The target is an aldolase from Hyphomicrobiales, possibly just one domain of it: MSTFDKREDTFEKTFVHEEELQFRAEARRNKLLGLWAAEKLGKSPEQARIYANDLVAAETAANASQIVLERVIKDFQAAGVDQSEHQVRRMMDELLATATAEIKAGK

The starting binder is a nanobody, numbered sequentially along its chain: QVQLQESGGGLVQAGGSLRLSCAVSGSGITVIGMGWYRQAPGKQREFVASISRSGTTTYRDSVKGRFTISRDNAKNTVYLQMNSLKPEDTAVYYCNALVALLSPGGPLGLYWGQGTQVTVSS

All structures here are computed rather than measured, and every gain, loss or lack of change in binding is likewise an estimate.

What happens when the starting binder receives G33D and G105T?

Predicted binding is much weaker. The binder's Gly33, in CDR1, only grazes the target's Ala57 and Thr60, while Gly105, in CDR3, makes no lasting contact. The variant has no reliable pose. Aspartate may be too bulky or too charged for the spot, but either mutation could be responsible. The starting design remains the baseline.

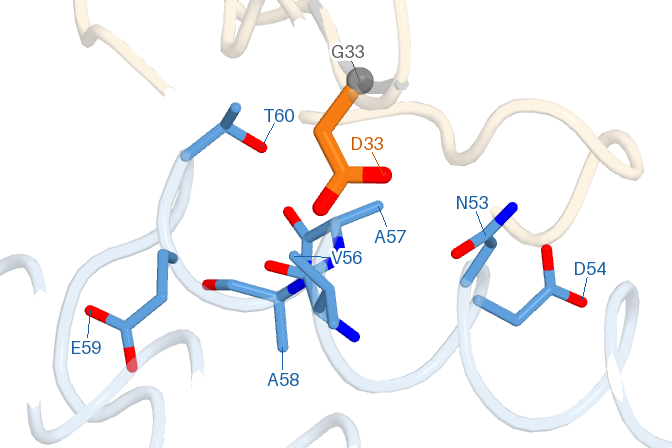
G33D laid onto the earlier pose near target Ala57 and Thr60, with the old side chain gray, the new one orange and target residues blue. Throughout, dashed lines are the polar contacts of just the one model drawn; the description keeps to bonds found in a majority of the models.

How does the binder respond to S54T and L98E?

Predicted binding is essentially unchanged, although the pose differs. In CDR2, Thr54 loses the hydrogen bond that serine made to the target's Asp54. In CDR3, Leu98 lay against the target's Phe23 and Val56, whereas Glu98 forms a salt bridge with its Arg28. The new charge pair may offset the losses. Neither mutation is kept.

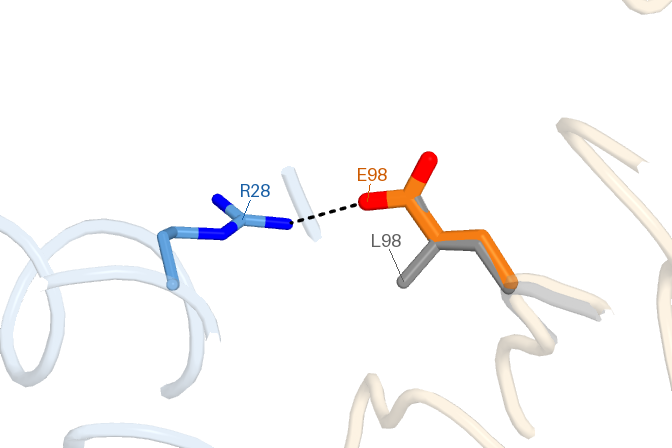
L98E beside target Arg28, with the old binder laid onto the new pose.

What about I32L together with L98Y?

This pair is predicted to destabilize the complex. In the baseline, Ile32 of CDR1 rests on the target's Ala57, and Leu98 on its Phe23 and Val56. The variant cannot be placed with confidence. A tyrosine ring might crowd that patch, though its effect cannot be separated from that of Leu32. The baseline stands.

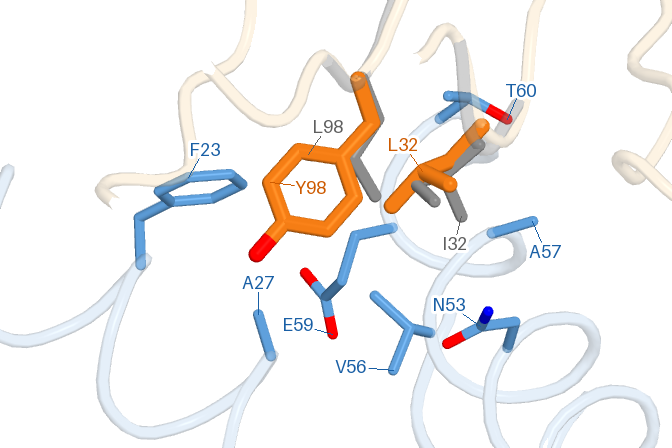
L98Y and I32L laid onto the earlier pose, near target Phe23, Val56 and Ala57.

Do R53H and N96D make a difference?

They make predicted binding far weaker and are dropped. The binder's Arg53, in CDR2, has no steady partner, and Asn96, in CDR3, just brushes the target's Thr60. No dependable pose emerges, and such sparse contacts explain little. One possibility is that making the binder more negative suits this partly acidic surface poorly.

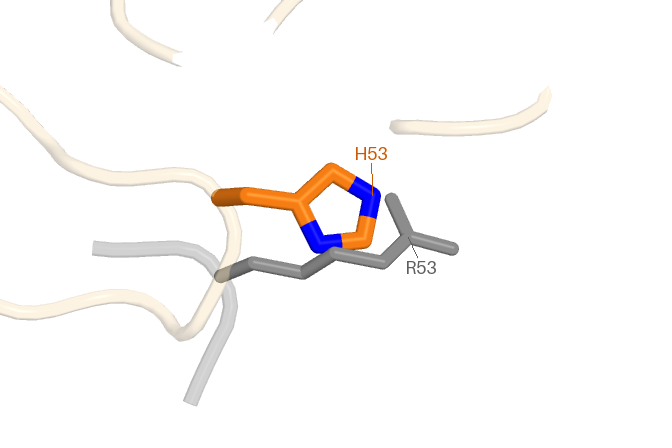
R53H, with no target residue close enough to be drawn.

Where do L98V and P104S lead?

These CDR3 mutations are predicted to stabilize the complex greatly. The pose shifts, and Val98 keeps leucine's contact with the target's Phe23 while trading Val56 for Glu59 and Thr60. Ser104 hydrogen-bonds through its backbone to the target's Lys31, where proline had no steady contact. The binder's Leu108 also settles onto the target's Ala27 and Val56. A shorter side chain and a less constrained backbone may together let the loop fit more closely. This variant becomes the baseline.

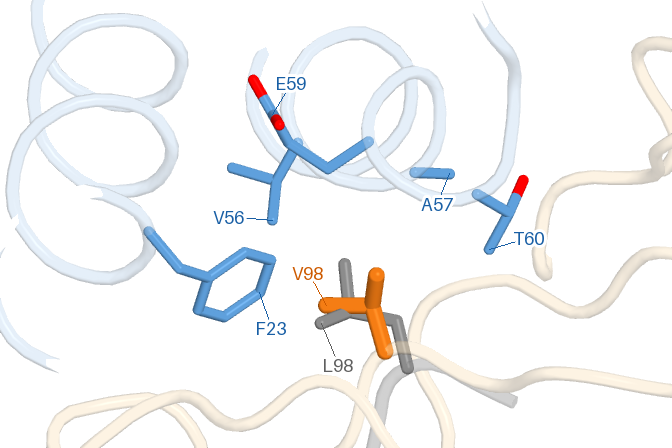
L98V among target Phe23, Val56, Glu59 and Thr60.

How does the new baseline fare with G35L and G109P?

Predicted binding is far weaker, so both glycines stay. Gly35 of CDR1 lightly touches the target's Thr60, and Gly109 of CDR3 its Phe23. The variant yields no trustworthy pose. Glycine may allow a close approach or a loop shape that leucine and proline prevent.

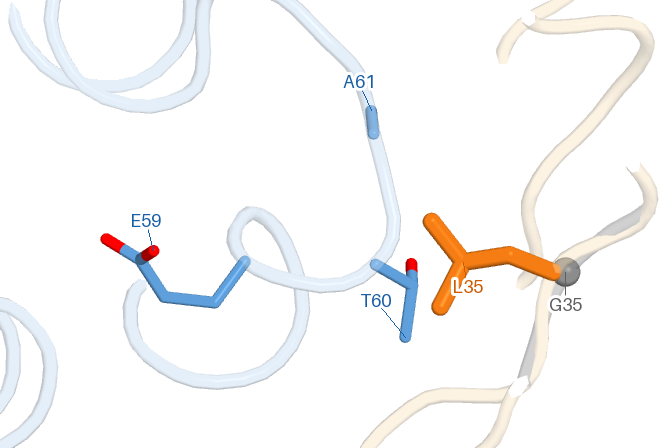
G35L laid onto the earlier pose, near target Glu59, Thr60 and Ala61.

What follows from L108H and L110P, both in CDR3?

The model predicts a strongly destabilized complex. Leu108 covered the target's Ala27 and Val56, but His108 lies against its Arg24, and the binder's Pro107 takes over the vacated patch. Pro110 still meets the target's Phe23, as leucine did. Prolines may cover these nonpolar surfaces less well than the leucines, or distort the loop. The variant is set aside.

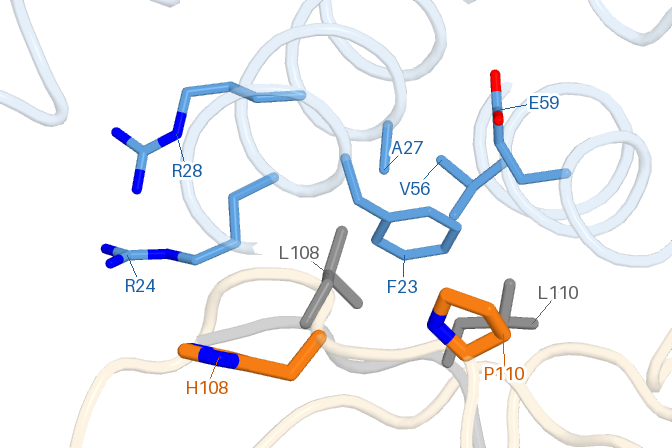
L108H and L110P with target Phe23, Arg24, Ala27 and Val56.

And if the mutations are S52D and L110Q?

Predicted binding becomes much weaker, and the baseline is retained. Ser52, in CDR2, sits against the target's Asp54 and hydrogen-bonds to it, while Leu110 leans on the target's Phe23. The variant's pose is uncertain. Plausibly, two neighboring aspartates repel each other, and polar glutamine is a poor partner for an aromatic ring.

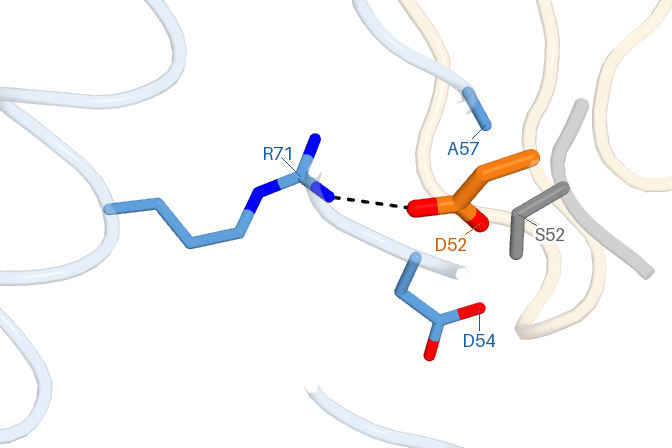
S52D near target Asp54, Ala57 and Arg71.

What is the effect of N96T with L110F?

The pair is predicted to destabilize the complex substantially and is not kept. In the current baseline, Asn96 presses on the target's Thr60 and hydrogen-bonds to its backbone, but Thr96 hardly reaches it. Phe110 contacts the target's Phe23 and Thr60. The binder's Phe47 also gains packing with that threonine, and Ser50 a hydrogen bond. The lost backbone bond may outweigh these additions, or the larger ring may fit awkwardly.

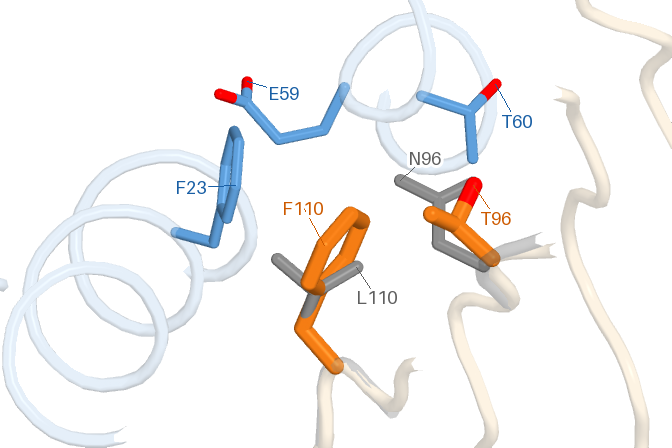
L110F and N96T with target Phe23, Glu59 and Thr60, the old binder laid onto the new pose.

What does I32L do when paired with S54A?

Predicted binding is stronger, and both mutations join the baseline. Ile32 touched the target's Asn53, Val56 and Ala57, and Leu32 keeps the first two. Ala54 gives up serine's hydrogen bond to the target's Asp54, while the binder's Ser52 loses its packing there. These contacts do not explain the gain. Still, Leu32 is tolerated in this setting, which hints that Tyr98 was the difficulty in the earlier pairing.

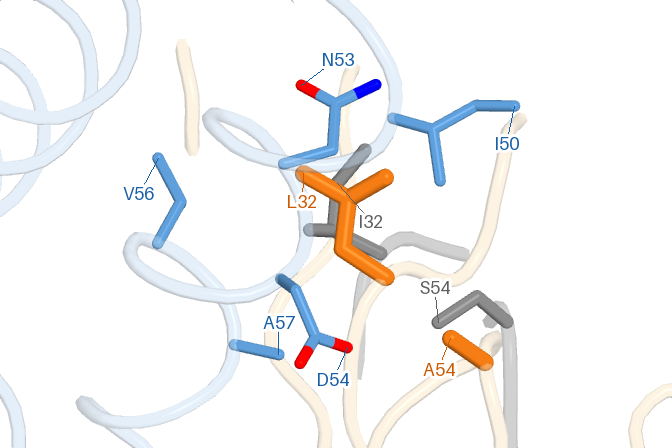
I32L and S54A with target Asn53, Asp54, Val56 and Ala57.

How do G33L and G109V turn out?

They are predicted to destabilize the complex severely. The binder's Gly33 skims the target's Ala57 and Thr60, and Gly109 skims its Phe23. With both replaced, no convincing pose is found. A light contact from glycine need not mean there is room to fill, and these branched side chains may simply be too large. The baseline is unchanged.

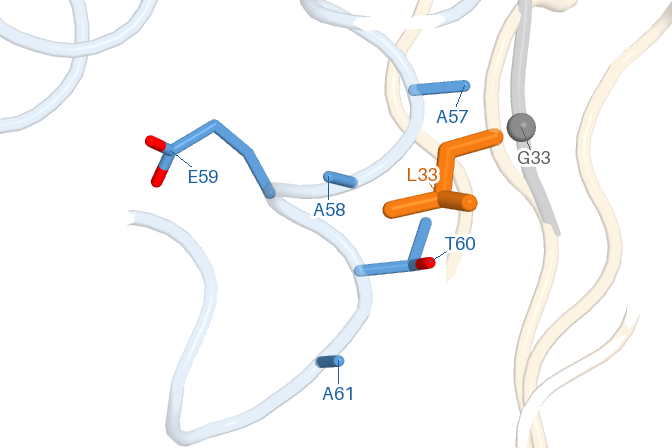
G33L laid onto the earlier pose, near target Ala57, Thr60 and Ala61.

What comes of S50T and L110M?

Weaker binding is predicted. In CDR2, Ser50 only grazed the target's Thr60 and Ala61, whereas Thr50 hydrogen-bonds to Thr60. Met110 keeps the contact with the target's Phe23 and adds its Glu59. The added contacts do not account for the decline, though flexible methionine may cost more to hold in place. Neither mutation is carried forward.

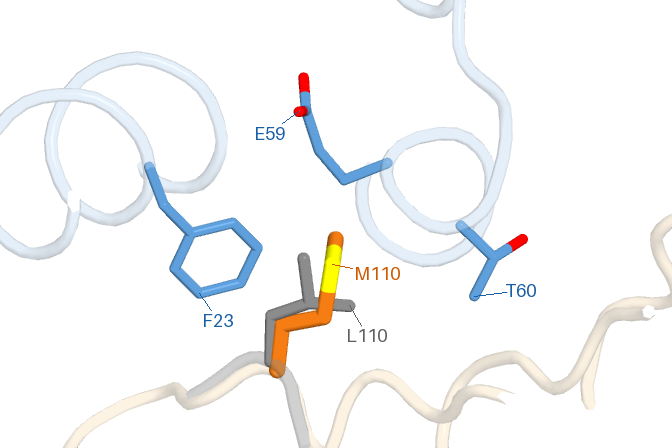
L110M beside target Phe23, Glu59 and Thr60.

What happens with G35L and L110A?

Predicted binding is much weaker, and the binder adopts a different pose. Leu35 lies against the target's Glu19 and Phe23, instead of near Thr60 as glycine did. Ala110 leaves the target's Phe23 for its Glu20. Added bulk at position 35 may push the binder off its site, while alanine offers little surface to hold it there. The variant is discarded.

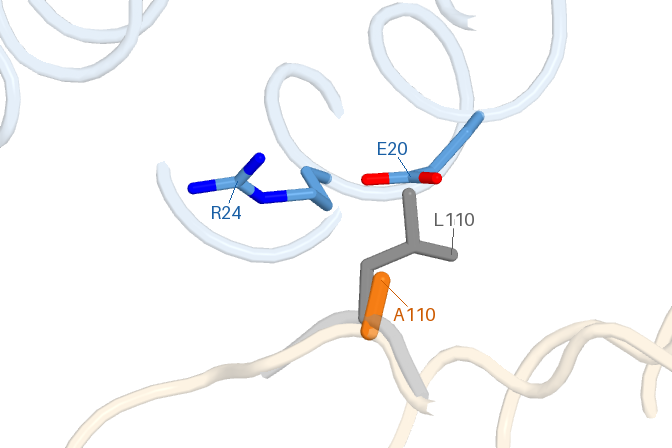
L110A near target Glu20 and Arg24, with the old binder laid onto the new pose.

How is the complex affected by G33S and L110V?

It is predicted to be far less stable, so the baseline stays. Gly33 sat lightly by the target's Ala57 and Thr60, and Leu110 against its Phe23, but the variant has no well-defined pose. Every replacement of Gly33 has now ended this way, suggesting that even serine is hard to accommodate, although each came with a second mutation.

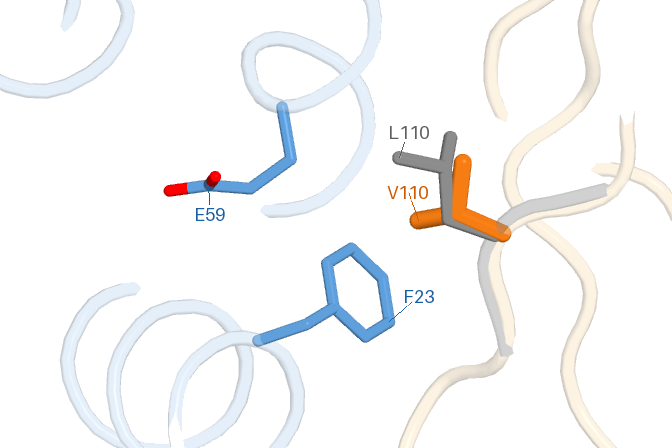
L110V laid onto the earlier pose, beside target Phe23 and Glu59.

What do S52M and L110I bring?

They bring much weaker predicted binding and are not adopted. Methionine lacks the hydroxyl with which Ser52 bonds to the target's Asp54. Isoleucine matches Leu110 in size but branches nearer the backbone, which could alter its fit against the target's Phe23. Without a credible pose, both explanations remain tentative.

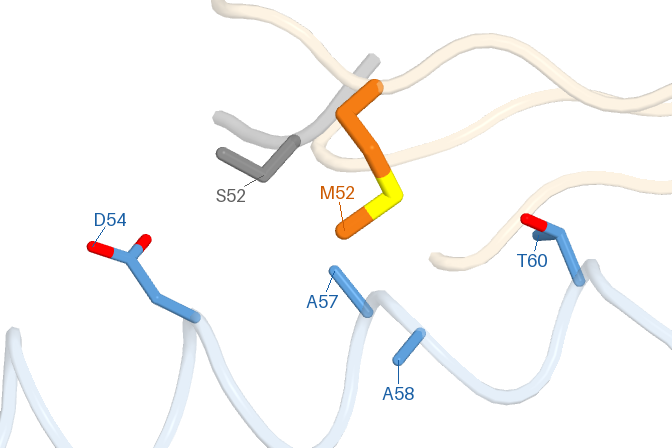
S52M near target Asp54, Ala57 and Thr60.

How does the baseline take T58H and A100E?

These mutations are predicted to stabilize the complex, and both are carried forward. In CDR2, His58 packs against the target's Ile67, which threonine scarcely reached. In CDR3, Glu100 forms a salt bridge with the target's Lys31, where alanine had no steady partner. The binder's Phe47 and Ser50 also gain packing on the target's Ala62 and Thr60, respectively. Both mutations plausibly help by extending the interface without displacing existing contacts.

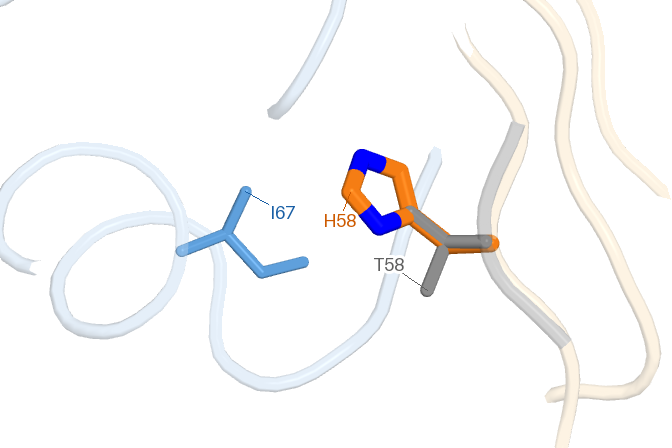
T58H beside target Ile67.

What is the result of T56V and L110V?

Predicted binding is far weaker. Thr56, in CDR2, hydrogen-bonds to the target's Asp54, whereas valine, similar in shape but without a hydroxyl, makes only faint contact. Val110 still touches the target's Phe23, yet the binder's Asn96 loses both its packing and its backbone hydrogen bond with the target's Thr60. Losing two polar anchors is a likely cause. The baseline holds.

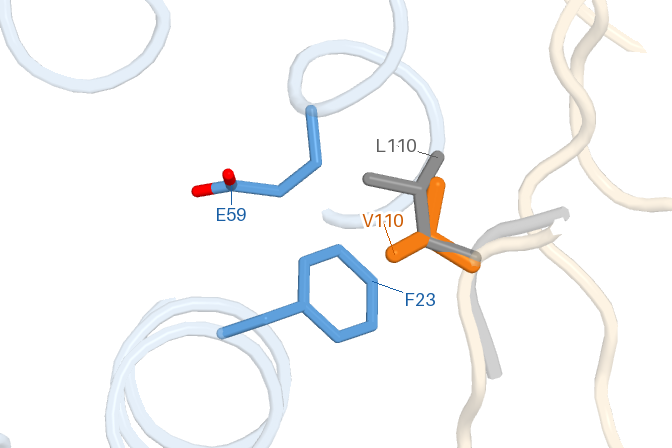
L110V beside target Phe23 and Glu59.

What changes with G35F and S52K?

The complex is predicted to be greatly destabilized, and the pose is different. Phe35 lies on the target's Glu20 and Phe23, away from the Thr60 that glycine brushed. Lys52 gives up serine's bond to the target's Asp54, instead forming a salt bridge with its Glu19 and touching Phe23. As with leucine, bulk at position 35 seems incompatible with the baseline pose, and the new contacts apparently do not compensate. Neither mutation is kept.

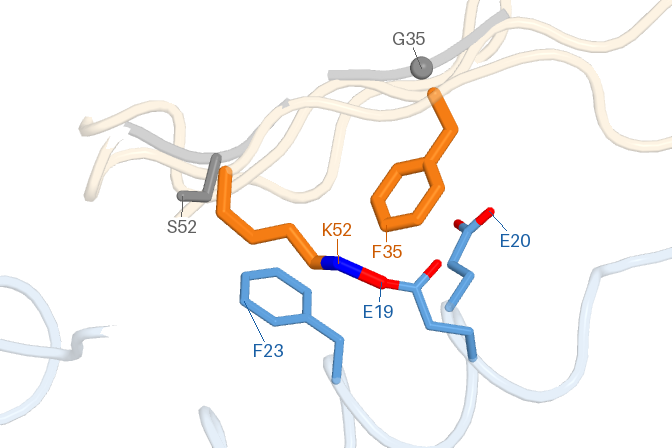
S52K and G35F with target Glu19, Glu20 and Phe23, the old binder laid onto the new pose.

Which design comes out best overall?

It is the one carrying I32L, S54A, T58H, L98V, A100E and P104S. Its predicted binding is much stronger than that of the starting binder, and its interface is modelled with confidence.

Its sequence is: QVQLQESGGGLVQAGGSLRLSCAVSGSGITVLGMGWYRQAPGKQREFVASISRAGTTHYRDSVKGRFTISRDNAKNTVYLQMNSLKPEDTAVYYCNAVVELLSSGGPLGLYWGQGTQVTVSS

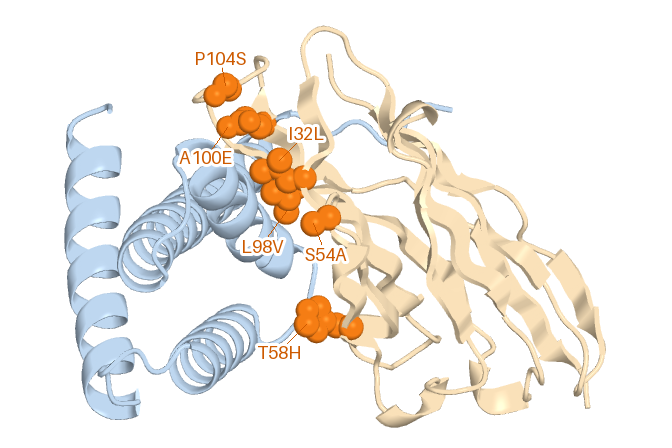
The whole final complex, with the target pale blue, the binder pale orange and the side chains that differ from the start as orange spheres.

What does this target want from a binder?

The predictions favor moderately sized aliphatic side chains on its helical face. The binder's Val98 and Leu110 cover the target's Phe23, Leu108 covers its Ala27 and Val56, and Leu32 meets its Asn53 and Val56. Every variant that replaced Leu110 had weaker predicted binding, even with similar residues.

Around the target's Thr60 to Ala62, the favored arrangement uses backbone hydrogen bonds from the binder's Asn96 and framework Tyr37, with packing from Ser50 and framework Phe47. The two framework residues were never varied. The target's Asp54 is best met by small hydroxyl side chains at binder positions 52 and 56, while the one at position 54 appears dispensable. Further out, the predictions favor histidine at position 58 against the target's Ile67, and glutamate at position 100 opposite its Lys31.

They argue against adding side chains at the binder's Gly33, Gly35 and Gly109, placing charge or bulk at position 52, and trading established hydrogen bonds for extra contacts. Because mutations always came in pairs, each single-position preference remains an inference.